Swapping side chains on a minibinder for a transcriptional repressor

The target is a transcriptional repressor from Actinomycetota, or possibly one domain of it.

Target sequence: MTTRSLETKVEQRLRRHKARFTPGRRRVVEALARVEGPRSAAELMESLGSELPLSSLYRSLAVLEEAGIVTRHFGARGVTRYELAEWLTGHHHHLVCLDCGTVEDIALPQPYEEKVEELVEGIGTFASFTPLGHSLEVEGRCSRCA

The site spans a helical face, with M45, E46, L54, S55, Y58 and R59, and neighboring strands that carry R72 and G78 through Y82. Loop residues such as S40 and P53 border it.

The starting design is a 68-residue minibinder: QSEYDFDLEVYLRRNPEVRRLFERTRREMDAMTPEELEEVLRFFRRDNRQFNAEIIRQLRAEYRRRNQ

Predicted complex (target, then binder):
Amino acid sequence: MTTRSLETKVEQRLRRHKARFTPGRRRVVEALARVEGPRSAAELMESLGSELPLSSLYRSLAVLEEAGIVTRHFGARGVTRYELAEWLTGHHHHLVCLDCGTVEDIALPQPYEEKVEELVEGIGTFASFTPLGHSLEVEGRCSRCA
Amino acid sequence: QSEYDFDLEVYLRRNPEVRRLFERTRREMDAMTPEELEEVLRFFRRDNRQFNAEIIRQLRAEYRRRNQ
């Protein structure tokens, strides 16, 4: 997905929620689009440098989350992380390092993704539940912590 | 050794994410209204369990000193 296509989708969604796609919100979306995996506000702050004040960063994240553009993830170390919503970027999963807290995106090869979807569907049948989505988080140690 | 003693420098060294937020807040503090400071502090606590009440207290105290 191109950056312009992403920004068009984001602007249309914000308009439905009666919010503007301000330069600050645009910078936050661009920063999240450049990274692989969820980022904490502190990590985003460092990526954005002095381009965006803290209050603007957090208000932007709040508006983007309310509009469904950004998803919050509660990490293993008690630090909230943010990423672009799946409907914008496509389906992917997370690898979480329990030692350093790094979270990495992984897109499974199609045969493995199909197996995961079969499992999710099977869980739905087993539990009499209609799955509308899923996310796999694999916890372990990254190569630097292993 | 009072049970209320808090070693800010040791805490920040052990909690780099908190340190980054703390130092950025101090750098922006002169440009914040009181309402902006409180909004930022609320988000920090919501998003980071290591951003504790003592860190909040110290940021508020510094803000008050700068705006007297």

Its second helix lies against target A42, M45 and L54, while its third runs past target Y58 toward the strands. All structures and outcomes here come from computation, and none has been measured. Every swap is in the binder, and each step is built on and compared with the best design so far.

Step 1 pairs R24->Q with R49->N. R24 rests on target M45 and L54 and hydrogen bonds to the G49 backbone, while R49 makes a backbone hydrogen bond with target G78. Predicted affinity is far lower. The variant has no reliable placement, perhaps because shortening both arginines loosens opposite ends of the interface.

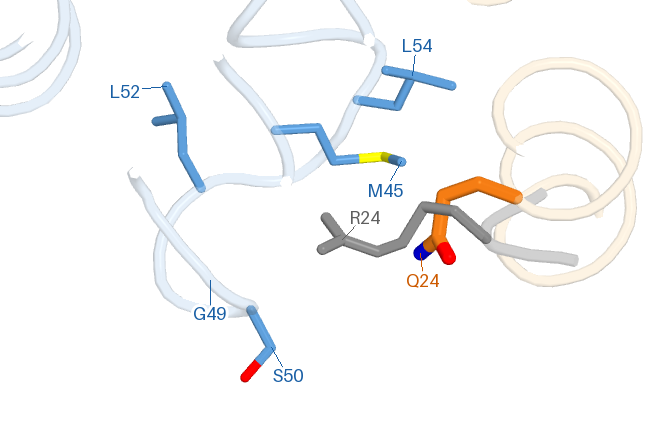
R24->Q near target M45, G49 and L54, with the old side chain gray, the new one orange and target residues blue. Only one of the repeated predictions is pictured each time, with dashes for its possible hydrogen bonds; the text follows the consensus of the predictions, so the two can differ.

Step 2 makes R24->M, E28->K, E36->D and E39->D. Besides R24's contacts, this involves E28, which lies against target P53 and L54 and hydrogen bonds to the L54 backbone. E36 grazes target S55, and E39 forms a salt bridge with target R59. Computed binding goes down sharply. M24 and K28 both touch target M45 and L54, and both aspartates pair with R59. However, the hydrogen bonds to the G49 and L54 backbone are gone, which may outweigh the added charge pairing.

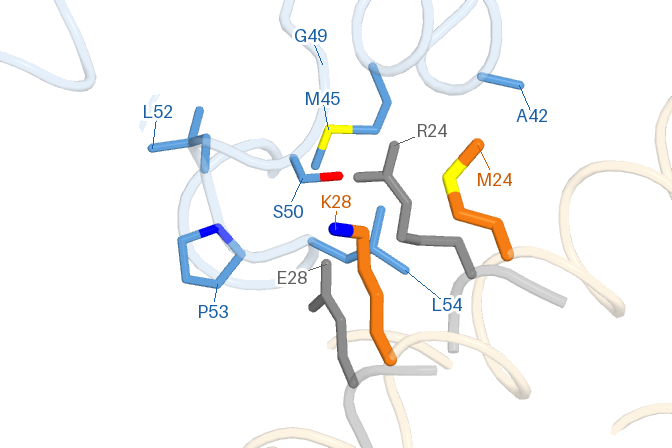
R24->M and E28->K beside target M45, G49, P53 and L54.

Step 3 combines R20->H with E28->K, changing the salt bridge partner of target E46 and the residue bonded to the target L54 backbone. The variant ranks far lower, and its position on the target is uncertain. Histidine is short and mostly neutral, and lysine cannot accept a hydrogen bond, so both links may be lost.

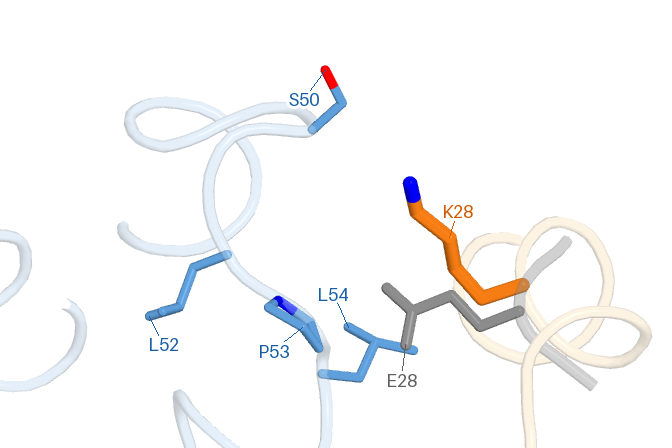
E28->K next to target L52, P53 and L54.

Step 4 brings F43->M and F44->S to the third helix. Both rings lean on target Y58, and F44 also meets target L54. The pair is predicted to weaken binding greatly. No dependable complex emerges, possibly because too much nonpolar cover is removed at once.

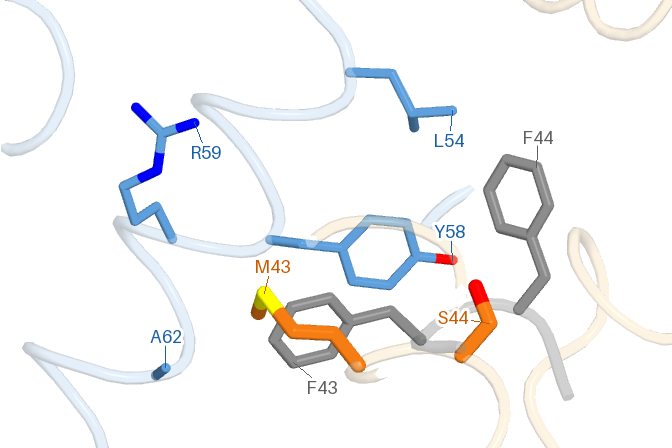
F43->M and F44->S around target L54 and Y58.

Step 5 again takes F44->S, at the contact with target L54 and Y58, now with Q58->F. Binder Q58, in the fourth helix, has no lasting contact with the target. Predicted affinity is much lower, with no trustworthy pose. A polar serine may suit this nonpolar spot poorly, though the distant swap could also matter.

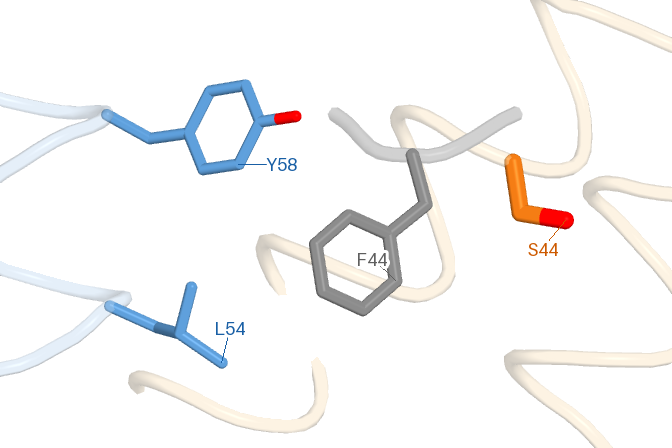
F44->S by target L54 and Y58, with the variant overlaid on the earlier pose.

Step 6 tries F43->S and D47->H. F43 touches target Y58. D47 sits against target T80 and Y82, hydrogen bonding to Y82 and, backbone to backbone, to T80. Computed binding goes down. S43 still reaches Y58, and H47 keeps those bonds and adds one to target R72. Binder R46, however, loses its hold on R72 and Y82, so the histidine may be displacing its neighbor.

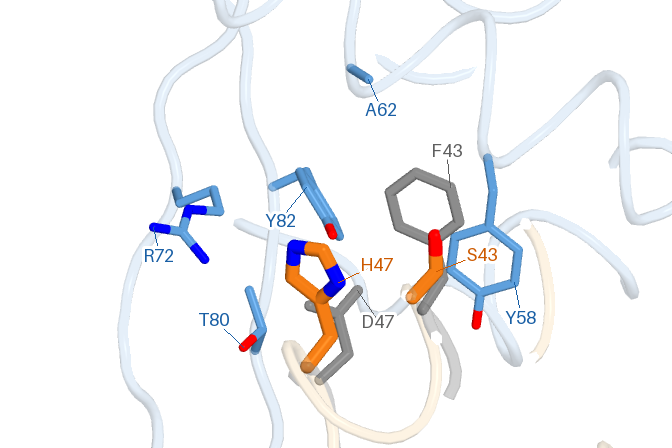
D47->H and F43->S among target Y58, R72, T80 and Y82.

Step 7 makes R46->H and R49->S. R46 hydrogen bonds to target Y82 and lies against R72 despite their like charges, and R49 meets target G78. This variant ranks much lower and cannot be placed with confidence. Any relief from charge repulsion may count for less than the lost reach toward the strands.

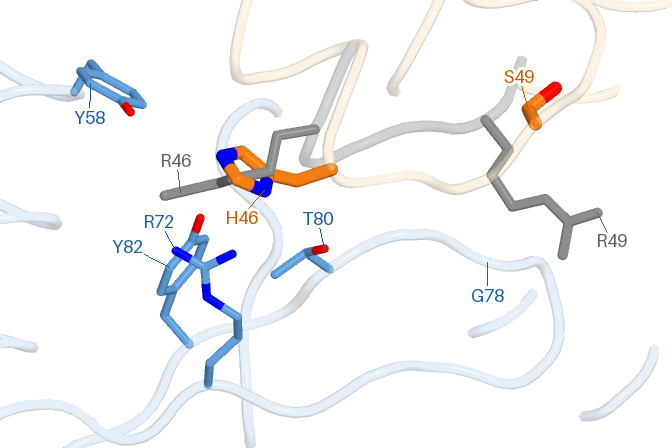
R46->H and R49->S near target R72, G78 and Y82.

Step 8 joins E17->I with R49->Q. E17 hydrogen bonds to target S40 and touches A42, while R49 holds target G78. Predicted affinity is about unchanged, and the swaps are not kept. I17 gives up the hydrogen bond for nonpolar contact with target V79, perhaps an even trade. Q49 keeps the G78 bond, as a backbone interaction needs no particular side chain.

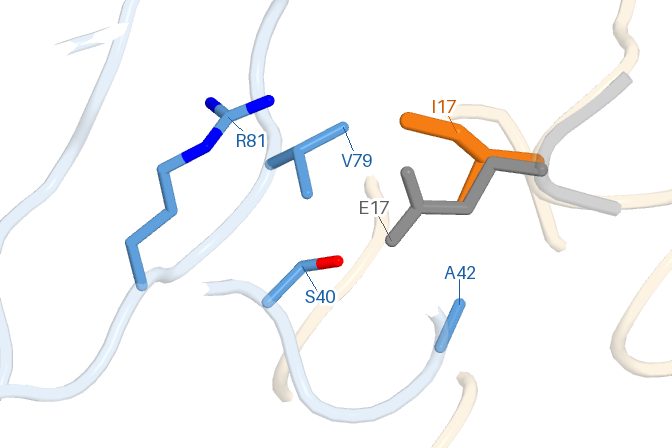
E17->I beside target S40, A42 and V79.

Step 9 applies F44->A at the contact with target L54 and Y58, and D47->N at target T80 and Y82. Computed binding goes far down, leaving no credible pose. Asparagine has aspartate's shape without its charge, which may matter near target R72, but the loss of the ring confounds that reading.

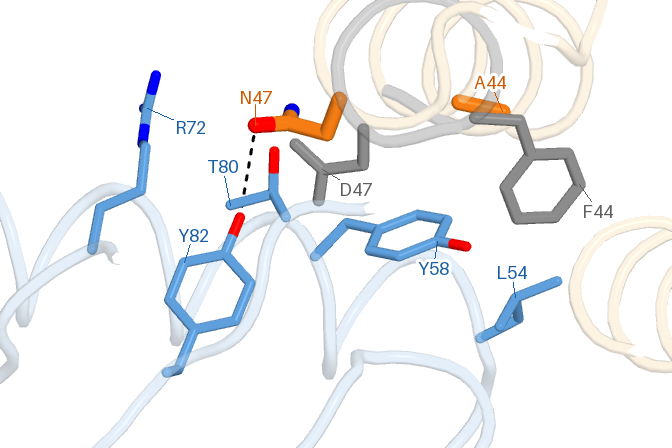
D47->N and F44->A with target L54, Y58, R72, T80 and Y82.

Step 10 makes T25->W, E28->M, E39->L and R49->A. T25 only brushes target L54, and the others bond to target L54, R59 and G78, respectively. The set is predicted to weaken binding severely, and the pose is unresolved. Nonpolar side chains cannot replace the glutamates' polar bonds, and tryptophan may crowd the interface.

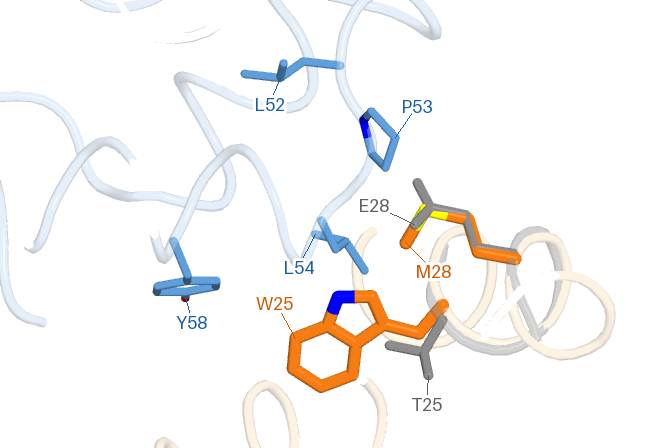
E28->M and T25->W near target P53, L54 and Y58, overlaid on the earlier pose.

Step 11 returns to R20->H, opposite target E46, this time with E28->V, opposite target P53 and L54. Predicted affinity is far lower. No convincing placement is found. Like lysine, valine offers no side-chain acceptor for the L54 backbone, although the shared R20->H could also be responsible.

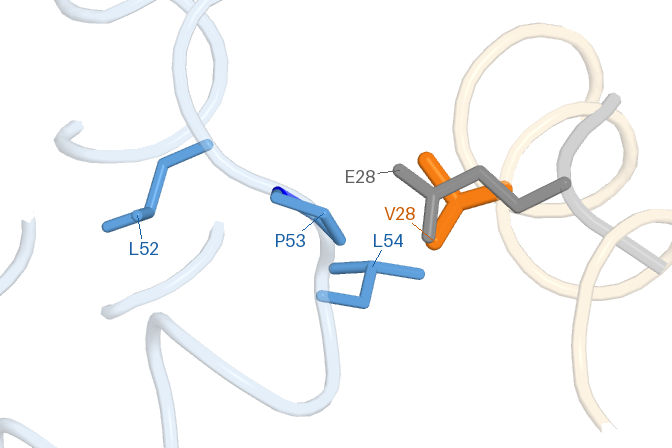
E28->V by target L52, P53 and L54, overlaid on the earlier pose.

Step 12 changes a binder loop with N48->R and R49->Q. N48 skims target G78 and V79, beside R49's bond to G78. The design ranks far lower. R48 takes over the G78 bond, Q49 is left with glancing contacts, and binder D47 loses its backbone pairing with target T80. Since Q49 was tolerated in step 8, R48 plausibly shifts the loop out of register.

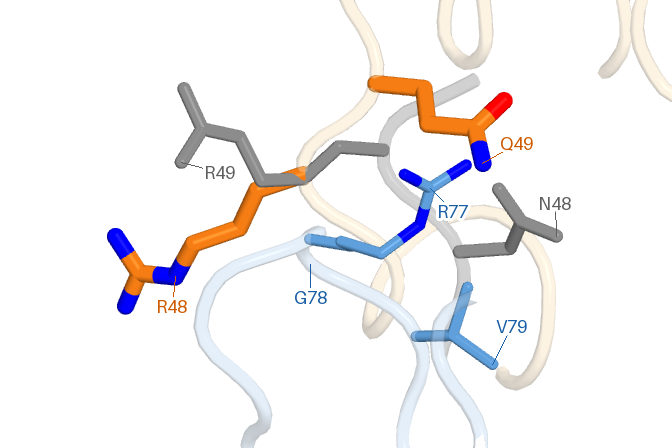
N48->R and R49->Q along target R77, G78 and V79.

Step 13 combines E28->Q, at the target L54 backbone, with F44->A, where the ring covers target L54 and Y58. Predicted affinity is higher, and this becomes the best design so far. Q28 keeps the backbone bond and the P53 contact, while A44 only grazes Y58. Binder D47 now also forms a salt bridge with target R72. Glutamine may provide the hydrogen bond without the cost of burying a charge, though neither swap is tested alone. The ring at 44 is evidently dispensable here.

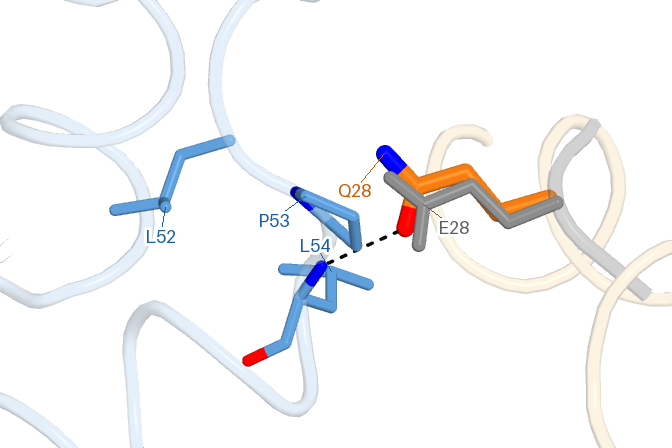
E28->Q against target L52, P53 and L54.

Step 14 introduces E36->G and D47->P. E36 lightly touches target S55, and D47 engages target R72, T80 and Y82. Computed binding goes down steeply, with no settled pose. Proline lacks both the carboxylate and a backbone NH, and either new residue could destabilize the third helix.

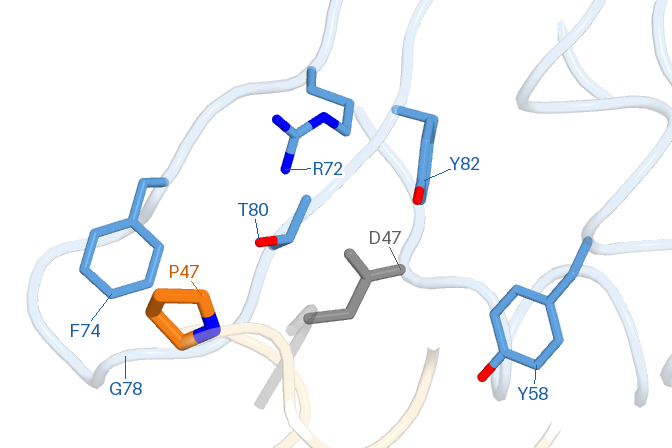
D47->P near target R72, T80 and Y82, overlaid on the earlier pose.

Step 15 makes the reversal Q28->E along with F43->N. Q28 bonds to the target L54 backbone, and F43 now lies on target Y58 and A62. The result ranks much lower. E28 only skims target P53 and S55, N43 has no stable contact, and binder E17 loses its bond to target S40. The losses in both helices suggest that the whole binder has shifted.

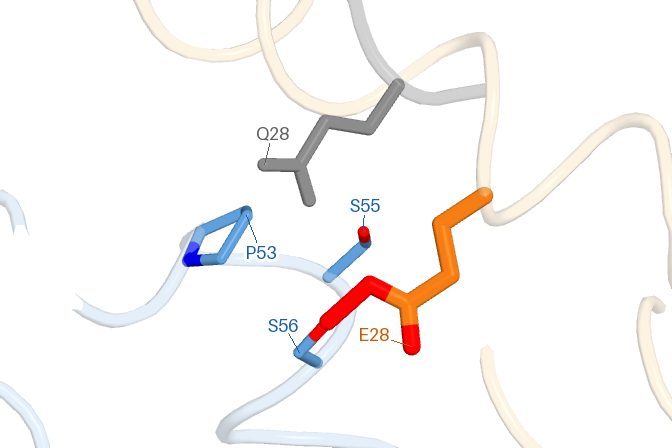
Q28->E near target P53, S55 and S56, with the old binder overlaid on the new pose.

Step 16 makes L21->S, T25->V, R46->A and D47->R. L21 and T25 have light contact around target L54, while R46 and D47 both engage target R72 and Y82. Predicted affinity is far lower, and the placement is unreliable. R47 would put a positive charge where an acid paired with R72, and A46 cannot bond to Y82 through its side chain.

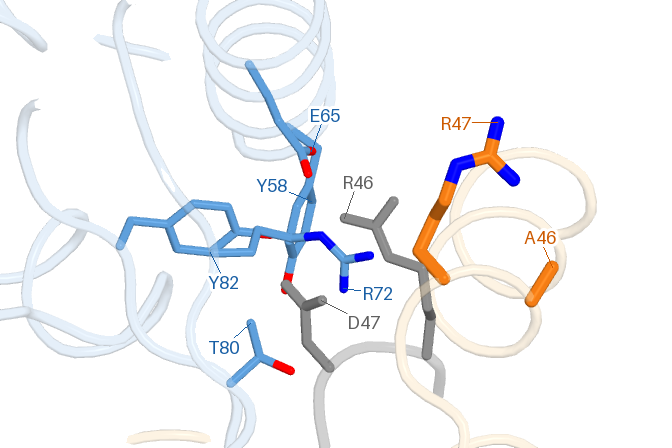
D47->R and R46->A around target R72, T80 and Y82, overlaid on the earlier pose.

Step 17 tries E17->K, R24->N, Q28->A and R46->Q. The old residues hydrogen bond to target S40, G49, L54 and Y82, respectively, and E17 now also pairs with target R81. These swaps are predicted to weaken binding drastically. No firm pose results, probably because several polar links are disturbed together.

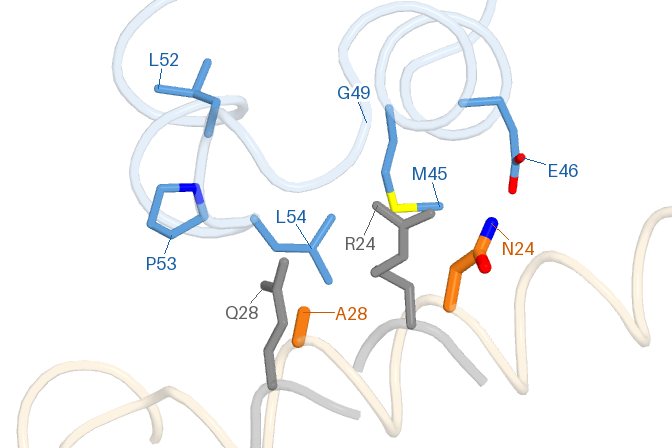
R24->N and Q28->A by target M45, G49 and L54, overlaid on the earlier pose.

Step 18 makes R24->H, D30->P, F43->N and R45->H. R24 touches target M45, G49 and L54, and F43 touches target Y58 and A62. Binder D30 and R45 have no consistent target contact. Computed binding goes up, and all these swaps are kept. H24 retains only M45, N43 retains Y58, and P30 and H45 stay off the target. The contacts do not explain the gain. N43 also appeared in step 15, so its effect seems to depend on the accompanying residues, perhaps Q28.

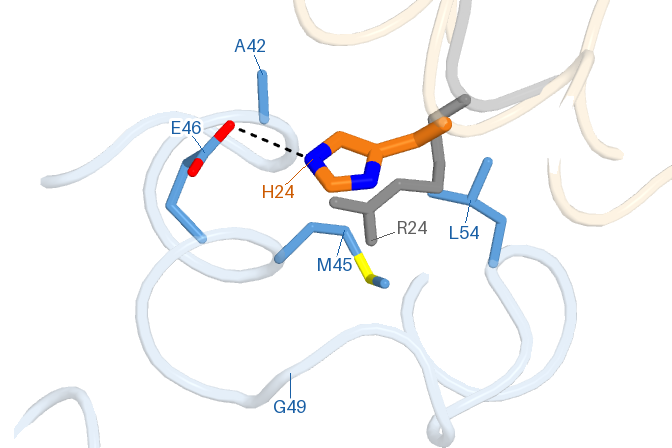
R24->H beside target A42, M45 and L54.

The step 18 design is the best overall, carrying Q28 and A44 from step 13 plus H24, P30, N43 and H45. It ranks far higher than the start, and its interface is predicted with confidence.

Final sequence: QSEYDFDLEVYLRRNPEVRRLFEHTRRQMPAMTPEELEEVLRNAHRDNRQFNAEIIRQLRAEYRRRNQ

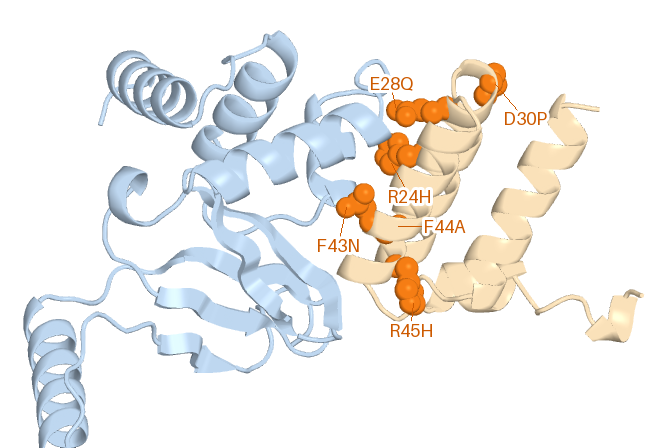
The final complex, with the target pale blue, the binder pale orange and side chains changed from the start as orange spheres.

For this target, the predictions favor polar anchors around a modest nonpolar patch, although grouped swaps leave each position's share uncertain. Binder position 28 is best served by a glutamine, which in the final model bonds to the backbone of target L52 and L54. At the strands, the favored arrangement is D47 paired with the target T80 backbone, with both D47 and R46 bonding to target Y82. An acid at binder 39 meets target R59, and E17 bonds to target S40, though isoleucine appears tolerable there.

Between these anchors, binder L21 and V40 give nonpolar cover to target L54, H24 rests on target M45, and V40 and N43 meet target Y58. Large rings at 43 and 44 are not required alongside Q28 and the other retained swaps. The predictions argue against lysine or nonpolar residues at 28, replacing D47 or R46, serine at 44, and loop changes that pull the binder off the target's strand.